# A nanobody against an HsdR N-terminal domain-containing protein

The target is the type I restriction enzyme HsdR N-terminal domain-containing protein from a Saprospiraceae bacterium.

Target sequence: MNLEKYFTFLKRNEGKIFDPIRKKWFIETKEEIVRQLMLHYLIYELKYGSGRIAVEKRIKLGNTIKRFDIVIYDLHIQPMILIECKSYTLDIKESAIYQIARYNITLKAPYLCITNGLIQNCAYINFTDMKIEKIDSLPYCISG

Starting nanobody, numbered sequentially: EVQLVESGGGLVQAGGSLRLSCVASGITIKDDFLAWYRQPPGNERDWVATIDSKLTDYADSVKGRFTVSRDNAKNTLYLQMNSLEPEDTATYYCWDFKSDIWGQGTLVTVSS

All structures and effects of sequence changes here are computed predictions, not measurements.

## CDR1 and CDR2 around target Leu75

Phe33Tyr + Lys54Arg is predicted to lower affinity sharply. In the starting design, which remains the incumbent, CDR1's Phe33 lies against target Gly51, Arg52, Leu75 and Ile77, while CDR2's Lys54 hydrogen-bonds to the backbone of target Lys47. The mutant has no reliable docking, so we cannot tell whether the added hydroxyl or the bulkier cation is responsible.

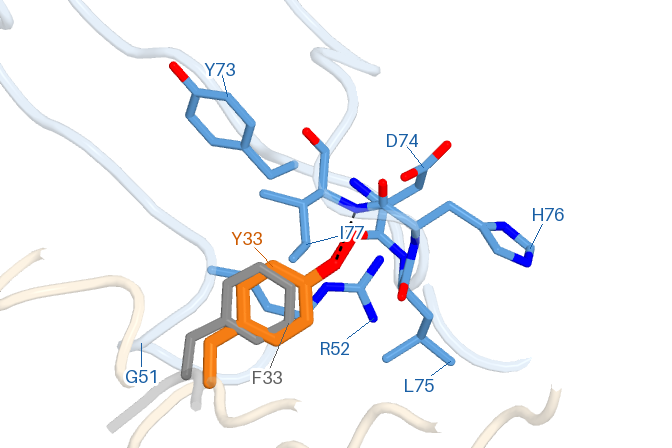
Phe33Tyr near target Gly51, Arg52, Leu75 and Ile77, with the old side chain gray, the new one orange and target residues blue. Each close-up shows one of several predicted models, with close polar atoms joined by dashes; some don't hold up in repeat predictions, and the text doesn't count them.

Asp32Lys + Thr50Ser is likely beneficial for binding, and becomes the incumbent. Position 32 has no consistent target contact with either charge. Ser50, like the threonine, touches target Leu75 and hydrogen-bonds to its backbone, so the methyl group seems dispensable. These unchanged contacts do not explain the gain.

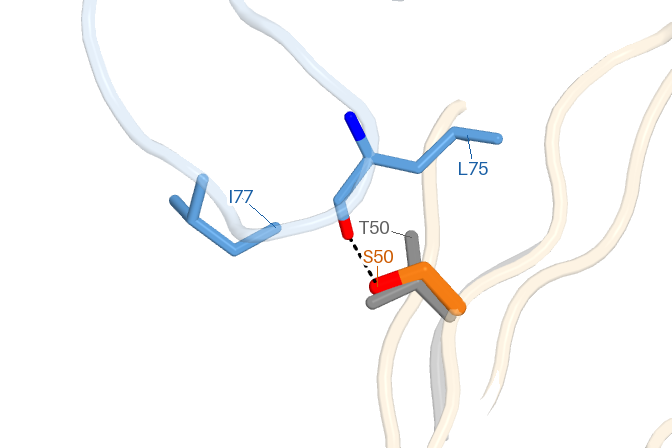
Thr50Ser beside target Leu75 and Ile77.

The affinity of Ser50Val + Leu55Ser is estimated to be far below the incumbent's, and the model cannot place this mutant with confidence. Valine has no hydroxyl to offer the backbone of target Leu75, which may be the cost. But the pair also removes the leucine lying against target Leu75, Ile142 and Ser143.

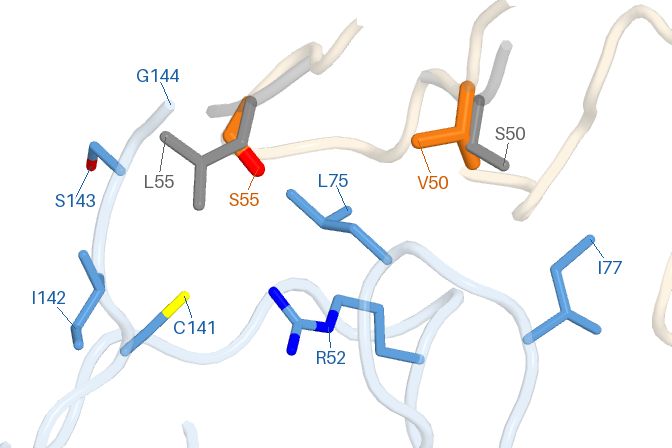
Leu55Ser and Ser50Val with target Arg52, Leu75, Ile77 and Cys141 through Gly144.

Binding after Phe33Leu + Leu55Gly is predicted to be stronger, and both substitutions carry forward. Leu33 keeps only target Arg52 and Ile77, and Gly55 merely grazes target Arg52, Leu75 and Gly144. Their neighbors gain, however: Asp31 forms a main-chain hydrogen bond with target Gly51, Lys54 meets target Tyr48, and Asp52 shifts its packing from target Arg52 to Leu75. Smaller side chains may let the loops settle differently.

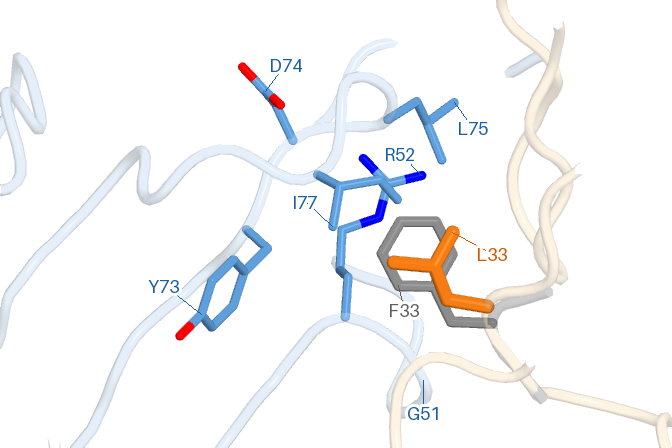
Phe33Leu among target Gly51, Arg52, Leu75 and Ile77.

## Positions 33, 55 and 57, and CDR3 at target Tyr73

In Asp57Phe + Phe97Trp, modelled recognition of the target is much poorer, with no convincing complex. In the incumbent, CDR2's Asp57 touches target Leu75 and hydrogen-bonds to target His76, while CDR3's Phe97 rests on target Tyr73 and Ile77. Both replacements are larger, so crowding at either site is plausible.

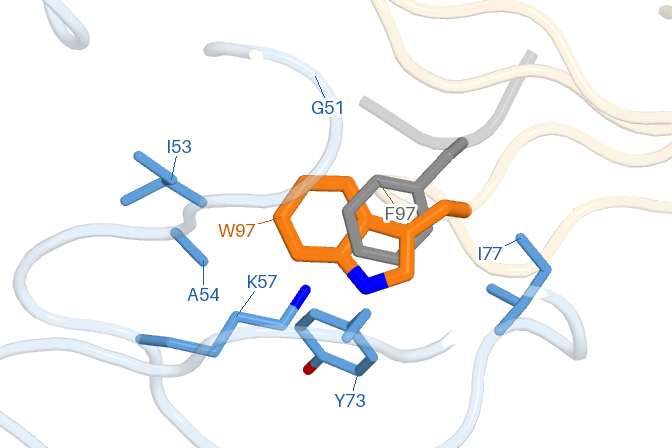
Phe97Trp near target Ala54, Lys57, Tyr73 and Ile77.

Leu33Phe + Gly55Ala weakens predicted affinity. The ring recovers target Gly51 and Leu75, and Ala55 just brushes target Leu75 and Ser143. Meanwhile Asp31 loses its main-chain bond to target Gly51, and Lys54 loses both its contact with target Cys141 and a main-chain bond to target Gly144. The extra ring contacts apparently do not make up for these losses.

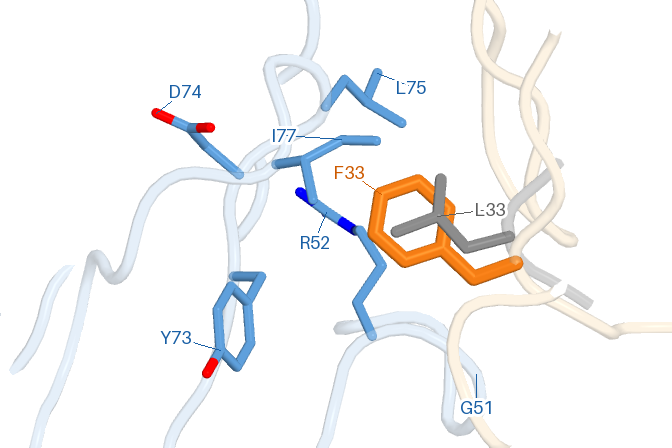
Leu33Phe facing target Gly51, Arg52, Leu75 and Ile77.

Thr56Val + Asp57Leu raises predicted affinity, giving a new incumbent. Position 56 stays peripheral, lightly touching target Leu75 and now Gly144. Leu57 gives up the hydrogen bond to target His76 and packs against both that ring and target Leu75. A nonpolar side chain probably suits this surface better than a carboxylate, although the valine may contribute too.

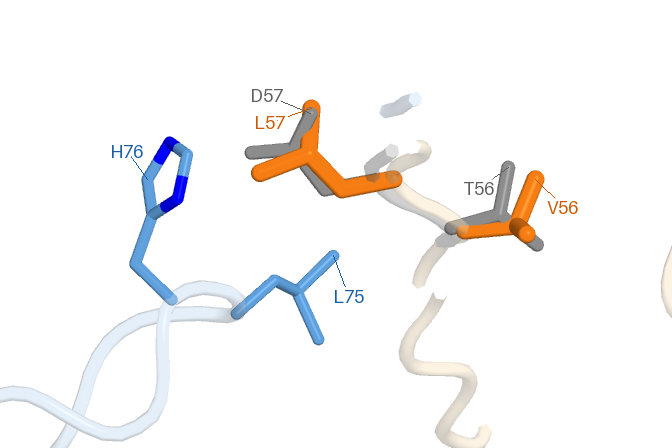
Asp57Leu and Thr56Val next to target Leu75 and His76.

Leu33Phe + Leu57Ala is likely about neutral for binding, so the incumbent stands. Phe33 again spreads across target Gly51, Arg52, Leu75 and Ile77, and framework Tyr37 and Trp47 pick up target Ile77. Against that, Ala57 no longer reaches target His76, Ser50 loses its packing on target Leu75, and Phe97 trades target Ile77 for Arg52. The Asp31 main-chain bond again disappears as the ring returns. Gains and losses may simply cancel.

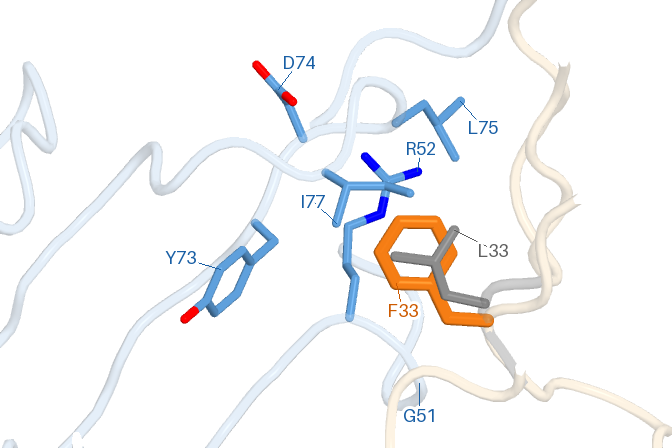
Leu33Phe with target Gly51, Arg52, Tyr73, Leu75 and Ile77.

## CDR2 and CDR3 across target Arg52, Tyr73 and Ile77

For Asp52Arg + Phe97Ser, estimated affinity is far lower than the incumbent's, and no dependable binding mode emerges. The binder's Asp52 forms a salt bridge with target Arg52, so arginine would put like charges together. Serine also removes the ring that covers target Tyr73 and Ile77. Either change could be enough.

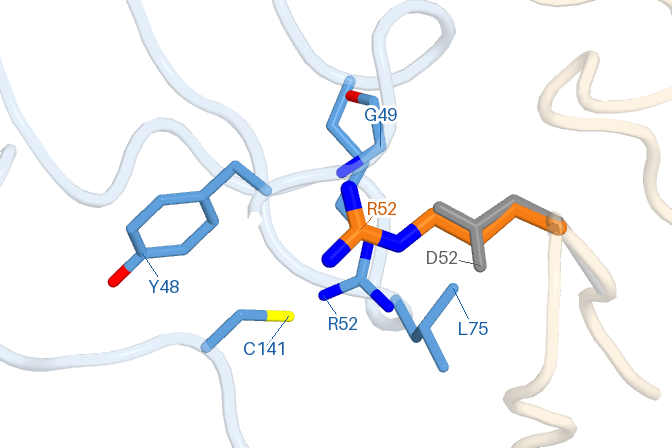
Asp52Arg laid onto the earlier design's pose, near target Tyr48, Arg52, Leu75 and Cys141.

Binding after Ser50Leu + Trp95Phe is expected to be much weaker, and the docking is again uncertain. Leucine, like valine earlier, cannot make Ser50's side-chain hydrogen bond to the backbone of target Leu75, and it needs more room. Phenylalanine also shrinks the CDR3 ring that rests on target Ile77, so the two effects cannot be separated.

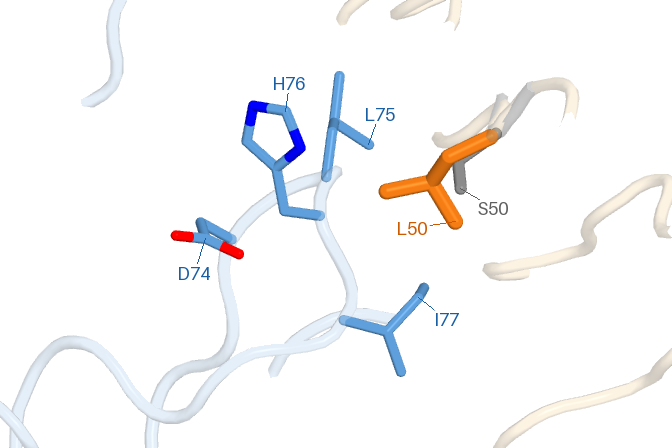
Ser50Leu laid onto the earlier design's pose, beside target Asp74 through Ile77.

In Leu57Ile + Phe97Ser, predicted recognition is far poorer than in the incumbent. Ile57 keeps target Leu75 and His76 and adds Gly144, whereas Ser97 leaves target Tyr73 and Ile77 and only skims Gly51. Elsewhere, Leu33 gains target Gly51 and Lys54 loses target Gly49. The missing aromatic packing is the likelier cause, though it is not tested alone.

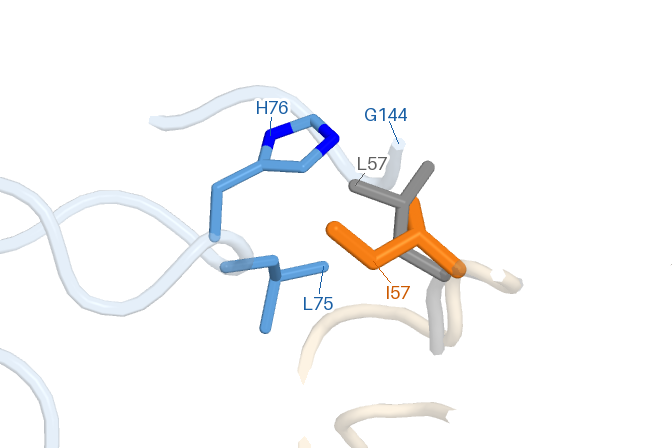
Leu57Ile against target Leu75, His76 and Gly144.

Ile51Tyr + Phe97Met greatly weakens computed affinity. CDR2's Ile51 only grazes target Leu75, and the tyrosine makes no lasting contact. Met97 keeps target Tyr73 and Ile77 and adds Arg52, while Lys98 swaps its hydrogen bonds to the backbone of target Ser50 and Ile53 for one to that of target Ile21. These contacts hardly explain so large a drop. Tyrosine may disturb CDR2, or a flexible methionine may be a poor stand-in for a ring.

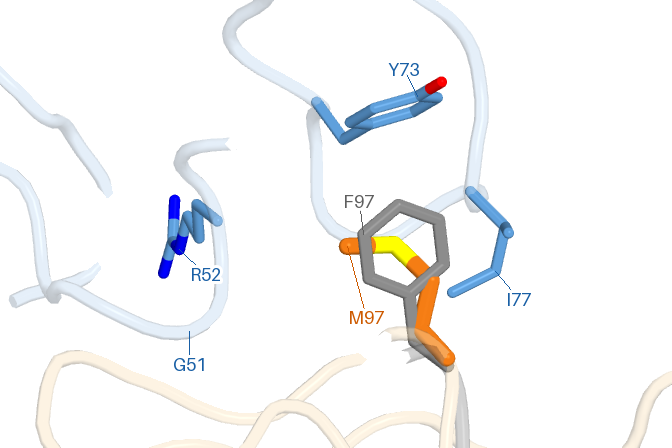
Phe97Met among target Gly51, Arg52, Tyr73 and Ile77.

Asp52Tyr + Phe97Tyr lowers predicted affinity severely, leaving no trustworthy complex. Tyr52 cannot form the salt bridge to target Arg52, and Tyr97 brings a hydroxyl to the contact with target Tyr73 and Ile77. Both mutants that replace Asp52 fare badly, which fits a need for the acid, but both also change Phe97.

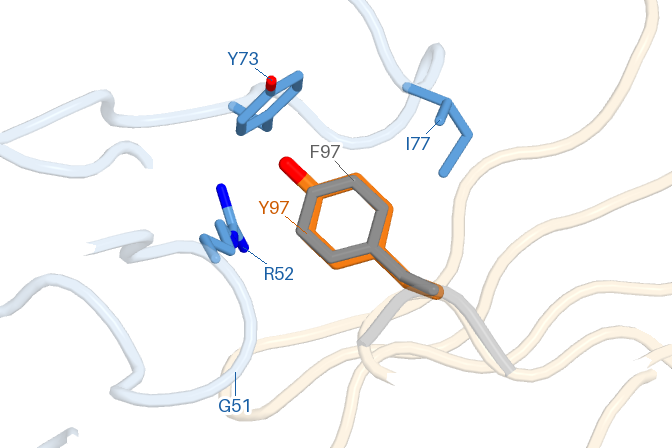
Phe97Tyr laid onto the earlier design's pose, near target Gly51, Arg52, Tyr73 and Ile77.

## The flanks at target Lys57 and Cys141

Val56Ile + Lys98Asp is likely to benefit binding, and takes over as the incumbent. Ile56 makes the same glancing contacts as valine, with target Leu75 and Gly144. Position 98 gives up its bonds to the backbone of target Ser50 and Ile53, and its own backbone now hydrogen-bonds to target Lys57. Phe97 loses target Ile77 but keeps Tyr73. An acid may suit this basic neighborhood, where Lys98 lies close to target Lys23 in the starting design, although Asp98 shows no salt bridge.

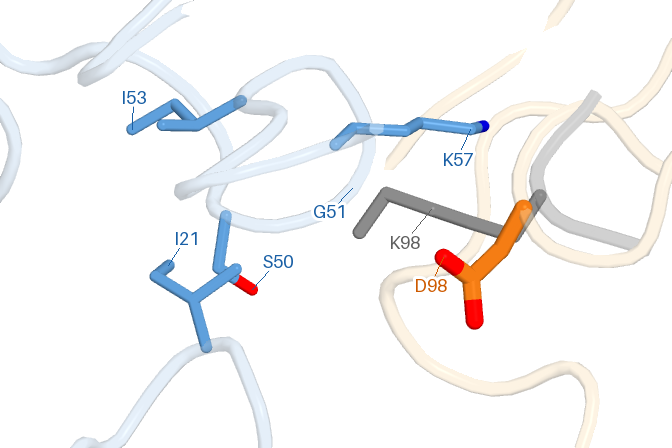
Lys98Asp near target Ile21, Ser50, Ile53 and Lys57.

The affinity of Lys54Val + Phe97Met is estimated to be lower than the incumbent's. Lys54 lies along target Tyr48, Gly49 and Cys141; the shorter valine keeps only Cys141 and adds Ser143. Met97 touches target Arg52 as well as Tyr73, but Asp98 loses its bond to target Lys57. Reduced reach at 54 and the loss of the ring at 97 could both contribute.

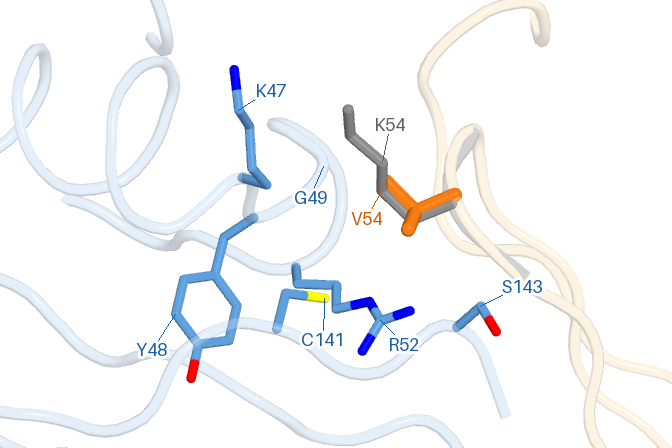
Lys54Val with target Tyr48, Gly49, Cys141 and Ser143.

## What the target asks of a binder

The best design overall is the incumbent left by Val56Ile + Lys98Asp. Relative to the start it carries Asp32Lys + Phe33Leu + Thr50Ser + Leu55Gly + Thr56Ile + Asp57Leu + Lys98Asp. It is predicted to bind far better, with a confidently modelled interface.

Final sequence: EVQLVESGGGLVQAGGSLRLSCVASGITIKDKLLAWYRQPPGNERDWVASIDSKGILYADSVKGRFTVSRDNAKNTLYLQMNSLEPEDTATYYCWDFDSDIWGQGTLVTVSS

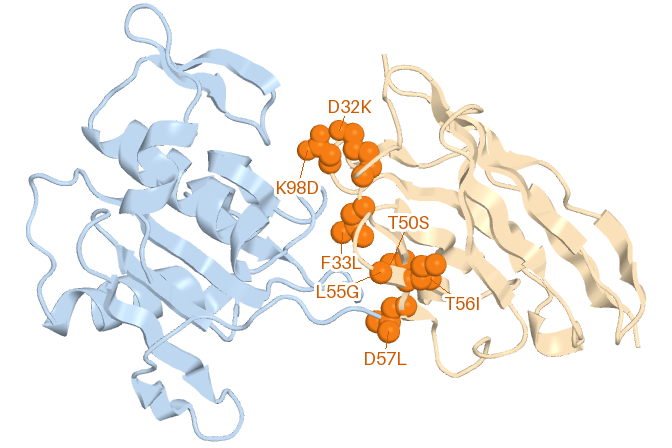
The final complex, with the target pale blue, the binder pale orange and side chains that differ from the start as orange spheres.

The predictions favor a binder that wraps the target's Leu75–His76–Ile77 loop in nonpolar side chains: Leu57 on Leu75 and His76, framework Trp47 on His76, and Leu33 and Trp95 on Ile77. Beside these, they favor a small hydroxyl at binder position 50 for the backbone of target Leu75, an aspartate at 52 for target Arg52, and phenylalanine at 97 on target Tyr73.

At the edges, the favored design lays the long chain of Lys54 along target Tyr48, Gly49 and Cys141, and uses the backbones of Asp31 and Asp98 to bond to target Gly51 and Lys57. Glycine at 55, together with leucine at 33, seems to leave room for this arrangement, though phenylalanine at 33 is tolerated alongside Ala57.

The predictions argue against nonpolar residues at 50, loss of the acid at 52, and replacing Phe97, since every mutant carrying tryptophan, tyrosine, methionine or serine there falls behind. All substitutions come in pairs, so these preferences for single positions remain inferences.